# Side-chain swaps in a minibinder for pneumococcal N-acetylneuraminate epimerase

The target was N-acetylneuraminate epimerase from Streptococcus pneumoniae.

Target sequence: MFNIETQELFKKSDFPVSGRGQGLSVKYQNELYYLGGANNEAYLDGYKYSLKKDKWEKLEFELPSSVLGASSIQINESGLLILGGFNEIVYNKAVIDLATPGYREEYFSKGRDFFNWNRSMRILDLETGKVKIIANDERFALCGAGFLKTDNGYYVVSGECSPGRRTSDILLLEEEM

Starting minibinder: MSEEDLSEEERYRLKYAEMTVDLVKALLGRGNEDRAWRILRRTMVNNFGMSEDDVEELFRLVRRQFEEEAAAQ

The predicted pose of the binder on its target:
Amino acid sequence: MFNIETQELFKKSDFPVSGRGQGLSVKYQNELYYLGGANNEAYLDGYKYSLKKDKWEKLEFELPSSVLGASSIQINESGLLILGGFNEIVYNKAVIDLATPGYREEYFSKGRDFFNWNRSMRILDLETGKVKIIANDERFALCGAGFLKTDNGYYVVSGECSPGRRTSDILLLEEEM
Amino acid sequence: MSEEDLSEEERYRLKYAEMTVDLVKALLGRGNEDRAWRILRRTMVNNFGMSEDDVEELFRLVRRQFEEEAAAQ
């Protein structure tokens, strides 16, 4: 924890799984939620951190698909809008295959169809763990995209469309009146 | 039916299932049957709505295919 006014840094309890990164972080009911992520495997579980207890607890739900590298916007207290992310099956297979010397160049040469990144715009209910798909489009299959709410709707800005390949596209998703 | 005749959603889901079987076979080849089973069951139940009995049968089929492919090497 970092105190902005005093500029003091305080160590809190460690995350339970070493080396996990690129998951989604969101606040719900004064707890920090960390969803998915990867190390030598892509995870579908998550954890919550209680500020009061200084403890991590495993969430009671699992995700139906990975959010590794996805973008998100919290749209209300319990609703998390999620865009893109790695396919966990492809990621887990790649970990095995990349152990082969020289495979790295072949891996990064593959097309978008091989990676099968998530093409759904979806809402996770942080209370129940239920996921509702609200739209499907191949242009949503992105990692690391900017994802912004404005008065005109939701903007999707740039990101990667496959490992190591960036897009300069800007998408506007209008809300129905 | 070719992939060209499938909708985008059908193509996405077919690829997901195909890659799952590929991963399961790769794990079987590494002797990691427990992980292969857990991944197949989770994916097919959670993403494809298969019953537990149907997934058990699918796993037996995939293991048999793996063994046949290994024997052909």

All structures and outcomes described here were computed, by predicting each complex and assessing its interface, and none was measured.

## The face of helix 1

The first mutant combined E9D and Y16K in the binder's helix 1, and it came out ahead of the starting design in the prediction. Y16 had lain against the target's E88 and I89, hydrogen bonding to the glutamate. Lysine kept the contact with I89 and formed a salt bridge with E88. The shorter D9 gave up a salt bridge to target R119 and only grazed I133 and N136, while binder N46 came to rest on target P64. The new charge pair was a plausible source of the gain, although the swaps were not separated. Both were carried forward, making this mutant the parent, the running best against which further swaps were compared.

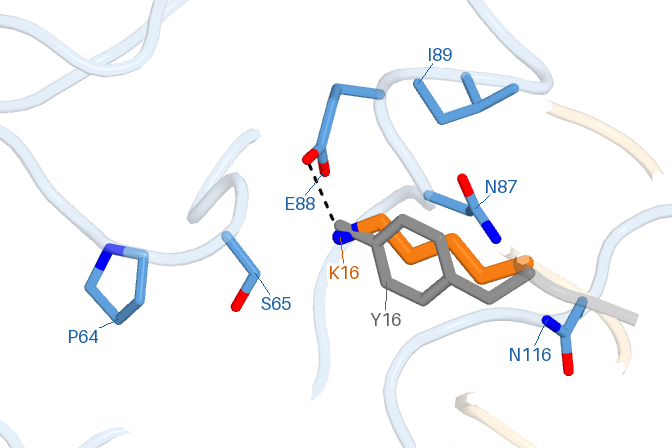
Y16K near target E88 and I89, with the old side chain in gray, the new one in orange and the target's residues in blue. Here and below, any dashes link polar atoms that lie close in one sampled model; only those that persist from model to model count as bonds in the text.

Y12W fell far behind the parent in the prediction. The binder's tyrosine had lain along the target loop from N116 to R119 and made a backbone hydrogen bond with N116. Tryptophan touched and hydrogen bonded to N116 alone, and binder N46 left target P64. The larger ring apparently suited this site less well.

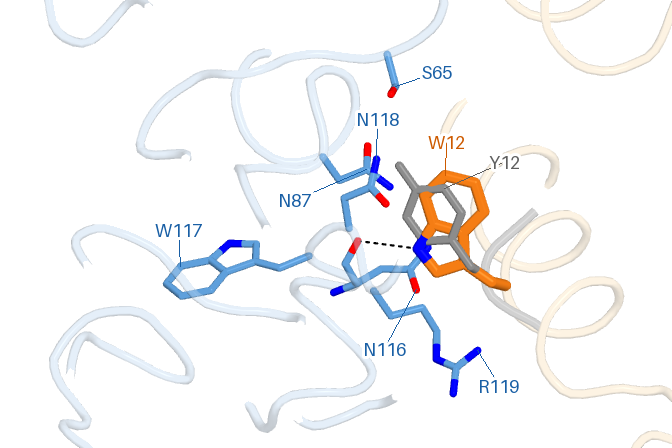
Y12W beside the target loop from N116 to R119.

Pairing K16T with M19L also put the design far behind. Threonine stayed against target I89 but replaced the E88 salt bridge with a hydrogen bond to N87, and leucine met I89 where methionine had reached V90 and N116. Binder D9 gained contact with target I133, but Y12 and N46 lost their target partners R119 and P64. Shorter, branched side chains may have lacked the necessary reach, though neither swap could be blamed individually.

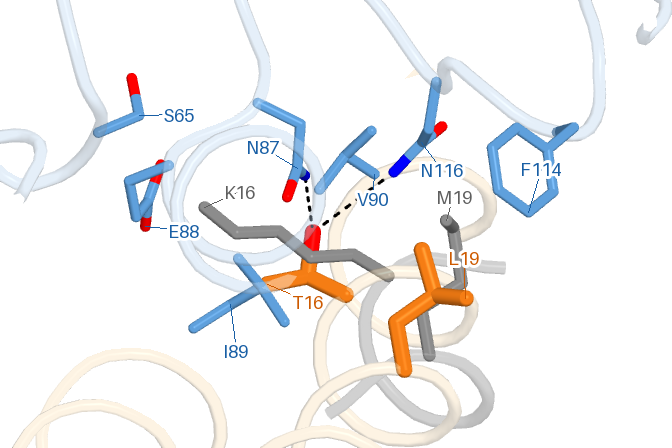
K16T and M19L opposite target N87, E88, I89, V90 and N116.

## The margins of the interface

N47V, in helix 2, left the mutant well behind the parent, by a wide margin. The asparagine had only brushed target P64, and valine found no lasting partner. Binder R35 settled against target E41, while Y12 lost target R119 and N46 lost P64. So faint an original contact hardly explained the drop; a β-branched residue may have disturbed how the helix sat.

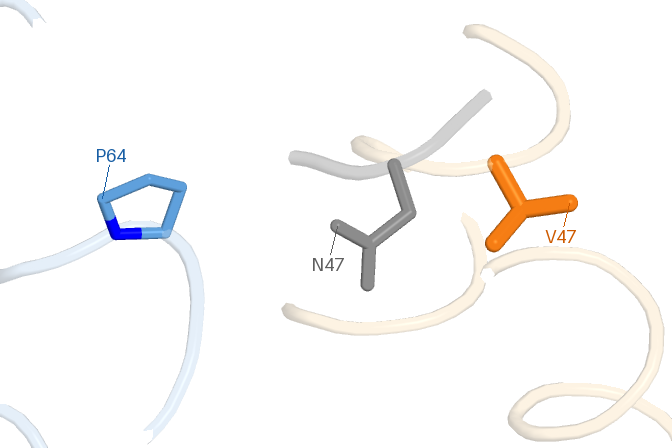
N47V near target P64.

With E8K and D9G, near the start of helix 1, the prediction again placed the mutant far behind. In the parent, binder E8 formed a salt bridge with target R119, despite lying near the like-charged E138. Lysine turned to target N136 and paired with D137 instead, and glycine scarcely met N136. The binder's M1 and D5 picked up contacts with target I133 and N136, but N46 left P64. Losing the R119 pairing, or loosening the helix with glycine, could each have contributed.

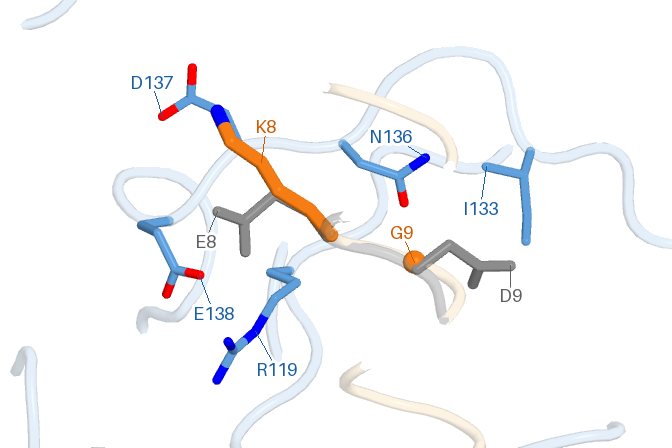
E8K and D9G near target R119, N136, D137 and E138.

R30Y, at the other end of helix 1, came out far behind as well. Arginine and tyrosine both rested on target I96, so the local contacts did not account for the result. The visible loss lay elsewhere, in the salt bridge between binder R42 and target E62.

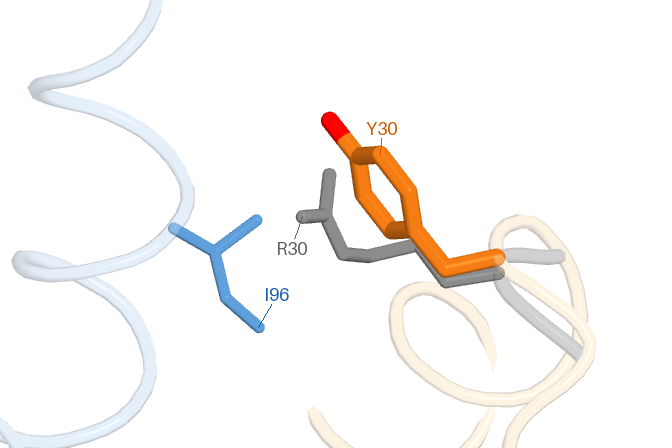
R30Y against target I96.

## Helix 2 opposite target E41, L44 and E62

The mutant carrying R35P and R42K trailed far behind the parent. Proline removed the binder's salt bridge to target E41 and offered no stable contact in return. K42 preserved the bridge to target E62 and also touched L44, while binder Y12 lost target R119. Since the charge at position 42 survived, the helix-disrupting proline was the likelier cause, but this remained an inference.

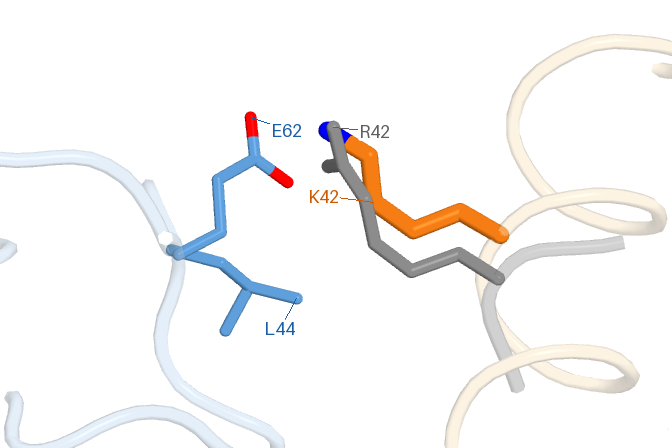
R42K beside target L44 and E62.

D22F together with R42M likewise finished far behind in the prediction. At binder position 22, phenylalanine skimmed target K93 just as aspartate had, leaving a hydrophobic ring with little to cover. M42 lay against target L44 but could not form a salt bridge with E62. A new contact between binder M19 and target I89 evidently did not make up for the combined swaps.

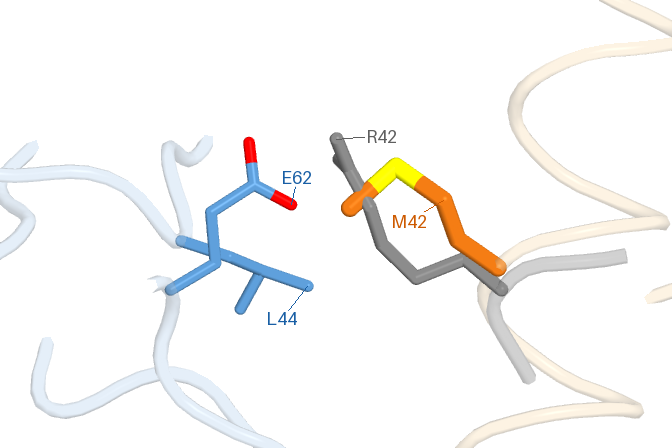
R42M beside target L44 and E62.

R42I, made alone, was enough to put the design far behind. Isoleucine made only glancing contact with target L44 and E62, and the salt bridge disappeared. This supported the idea that the position needed a long, positive side chain to reach the target's glutamate.

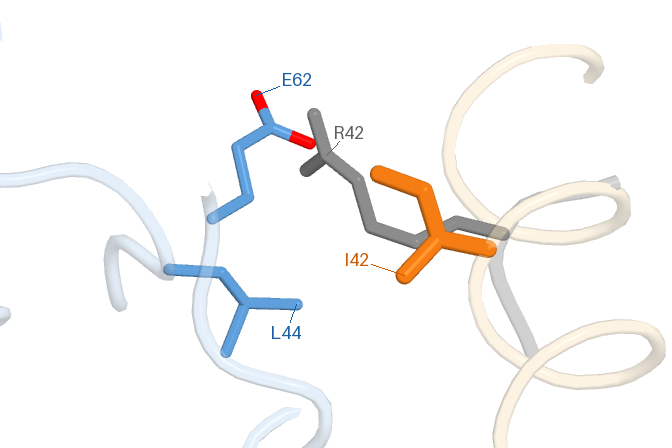
R42I beside target L44 and E62.

## Along the length of helix 1

E8I with M19P came out far behind, and the binder was predicted to sit differently on the target. I8 lost the salt bridge to target R119 and lay loosely near I133 and I134. P19 kept neither of methionine's contacts with target V90 and N116. A proline in mid-helix could have distorted the binding face, although its effect was not separated from the lost charge.

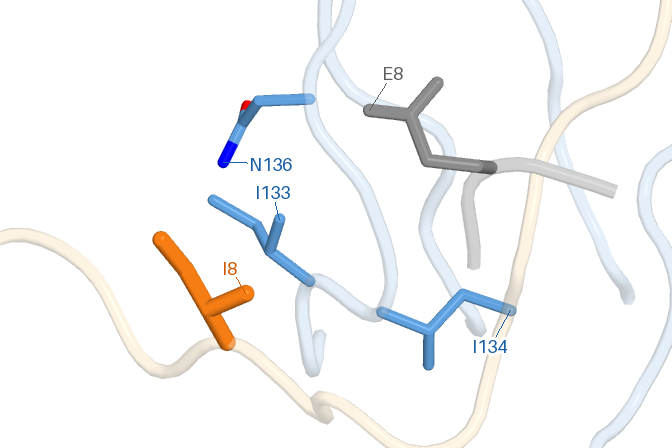
E8I near target I133, I134 and N136, with the old binder laid onto the new pose.

A large step behind the parent also followed from E8P and Y12W. This time tryptophan lay against target N116, N118 and R119 and hydrogen bonded to the backbone of N116 and W117. P8, however, merely brushed R119 and formed no salt bridge. Binder R35 gained packing against target E41, and N46 lost P64. Extra hydrogen bonds from position 12 were therefore no guarantee of a better prediction.

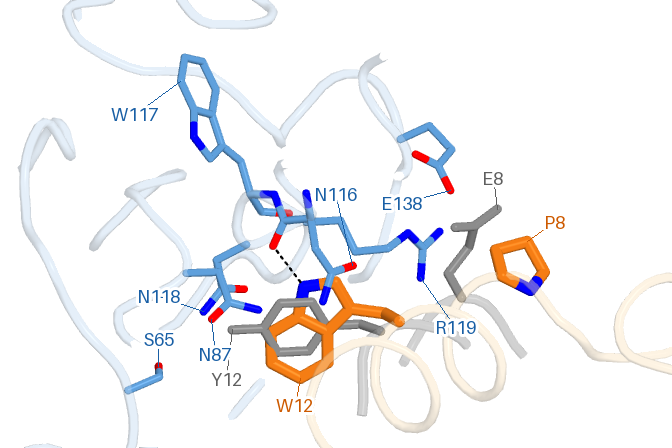
Y12W and E8P near target N116, W117, N118, R119 and E138.

A26L combined with R30Y came out about level with the parent, which was retained. Leucine extended alanine's contact with target K93 to include I96, where Y30 also rested. Binder Y12 and K16 gained hydrogen bonds to target S65, while L23 lost target N92 and L27 lost I96. Because R30Y alone had fallen far behind, leucine appeared to compensate for it, perhaps by adding hydrophobic cover around I96.

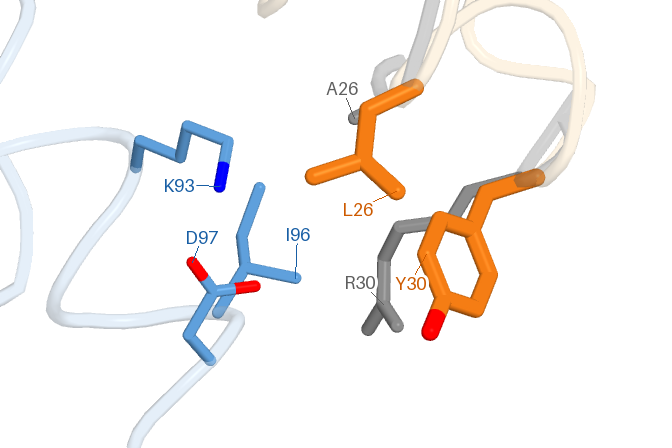
A26L and R30Y opposite target K93 and I96.

M19Q moved ahead in the prediction and became the new parent, retaining D9 and K16. Methionine had simply leaned on target V90 and N116. Glutamine, of similar length but tipped with an amide, hydrogen bonded to target N87, N116 and the backbone of F114. The site thus seemed to favor a side chain that could satisfy its polar groups. The gain came despite the loss of the salt bridge between binder R35 and target E41.

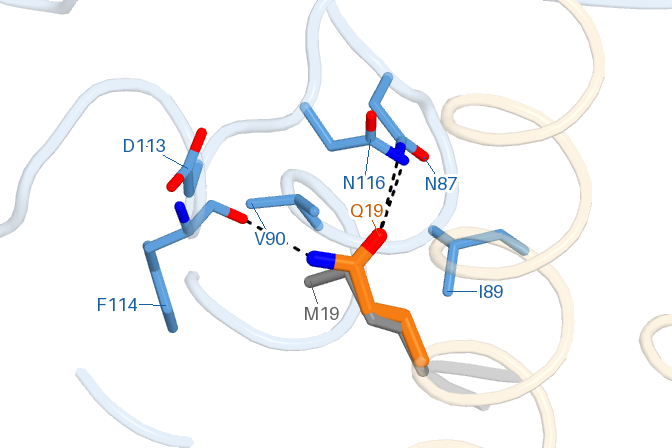
M19Q among target N87, V90, F114 and N116.

Against this parent, E8R with Y12D came out behind. R8 formed a salt bridge with target E138 but sat close to the similarly charged R119. D12 took over the pairing with R119 and kept the backbone hydrogen bond to N116, yet lost the tyrosine's packing against N116, W117 and N118. The rearranged charges apparently could not offset that smaller footprint and the new repulsion.

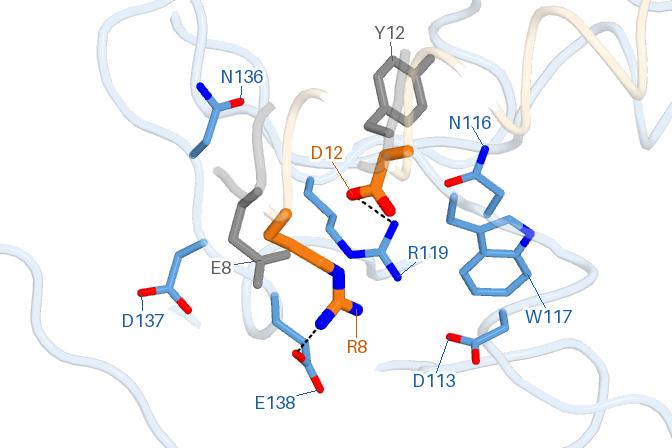
Y12D and E8R near target N116, W117, R119 and E138.

Y12W and K16Y together also landed behind the parent. Tryptophan covered the target loop from N116 to R119 and added hydrogen bonds to N116 and W117. Y16 lay against target N87, E88 and I89, but held E88 by a hydrogen bond in place of the salt bridge. Binder R35 regained its bridge to target E41, whereas E8 lost packing against R119 and Q19 lost its hydrogen bond to N116. The bulkier pair may have formed its contacts at its neighbors' expense.

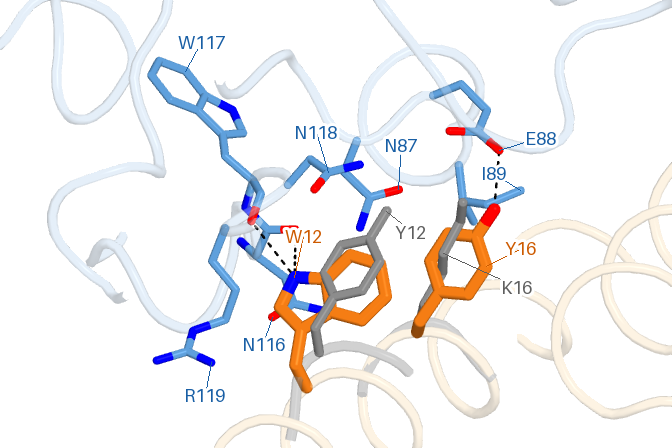
Y12W and K16Y near target E88, I89, N116 and W117.

The prediction put Q19R with R35K far behind. Arginine touched target F114 and kept the hydrogen bond to its backbone, but those to N87 and N116 were lost, and binder Y12 drew away from target W117. K35 rested on target E41, where the arginine had made only slight contacts. The poorer fit at position 19 seemed the likelier cause, though the swaps were not tested apart.

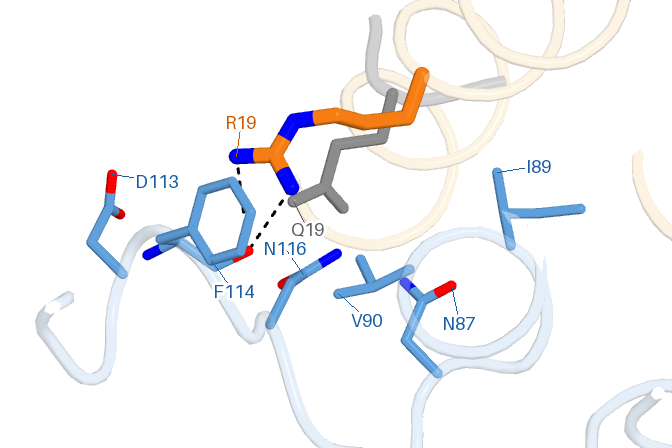
Q19R among target N87, F114 and N116.

## Helix 2 beside target P64

N46Y came out neither clearly ahead nor behind, and it was not carried forward. Tyrosine kept the asparagine's contact with target P64, reached L44 and hydrogen bonded to E62. Binder R42 lost its own contact with L44, suggesting that the ring partly took over surface already in use.

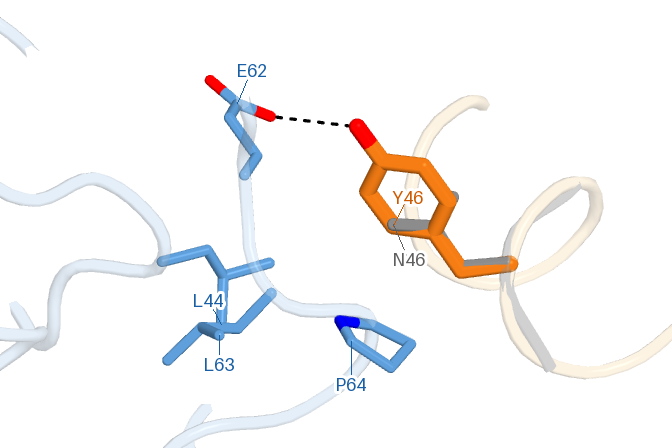
N46Y near target L44, E62 and P64.

## The interface as a whole

The best design overall was the M19Q mutant, which also carried E9D and Y16K. It came out far ahead of the starting design, with a confidently predicted interface.

Final minibinder: MSEEDLSEDERYRLKKAEQTVDLVKALLGRGNEDRAWRILRRTMVNNFGMSEDDVEELFRLVRRQFEEEAAAQ

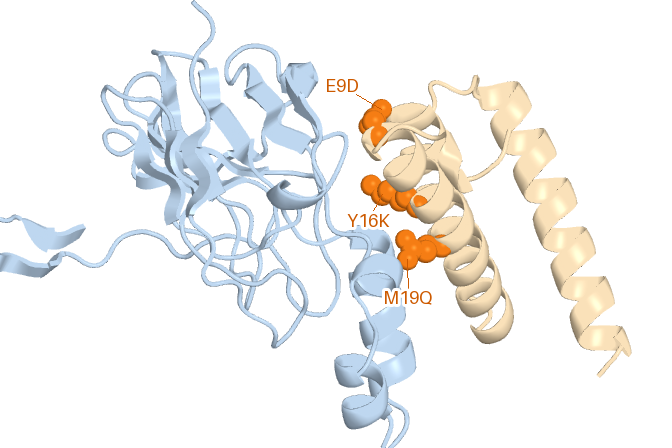
The whole final complex, with the target in pale blue, the binder in pale orange and the side chains that differ from the start as orange spheres.

The predictions favored a binder whose helix 1 carried most of the interface. At its center, they preferred glutamine at position 19 to hydrogen bond with target N87, N116 and the F114 backbone, and tyrosine at position 12 to lie along the loop from N116 to R119. Lysine at position 16 opposite target E88 and glutamate at position 8 opposite R119 were also favored, although the evidence for both came from paired swaps. Farther along, binder T20, L23, A26, L27 and R30 supplied nonpolar contact with the target helix bearing I89, K93 and I96. On helix 2, the predictions favored a long, positive side chain at position 42 for target E62, and asparagine at position 47 beside P64, while position 46 tolerated either asparagine or tyrosine.

They argued against tryptophan at position 12, valine at 47, hydrophobic replacements for R42, and tyrosine at 30 without the accompanying leucine at 26. Every mutant that put proline or glycine into a helix also fell far behind, though always alongside another swap. Overall, matching charges and hydrogen-bonding groups to the target fared better in the predictions than adding bulk.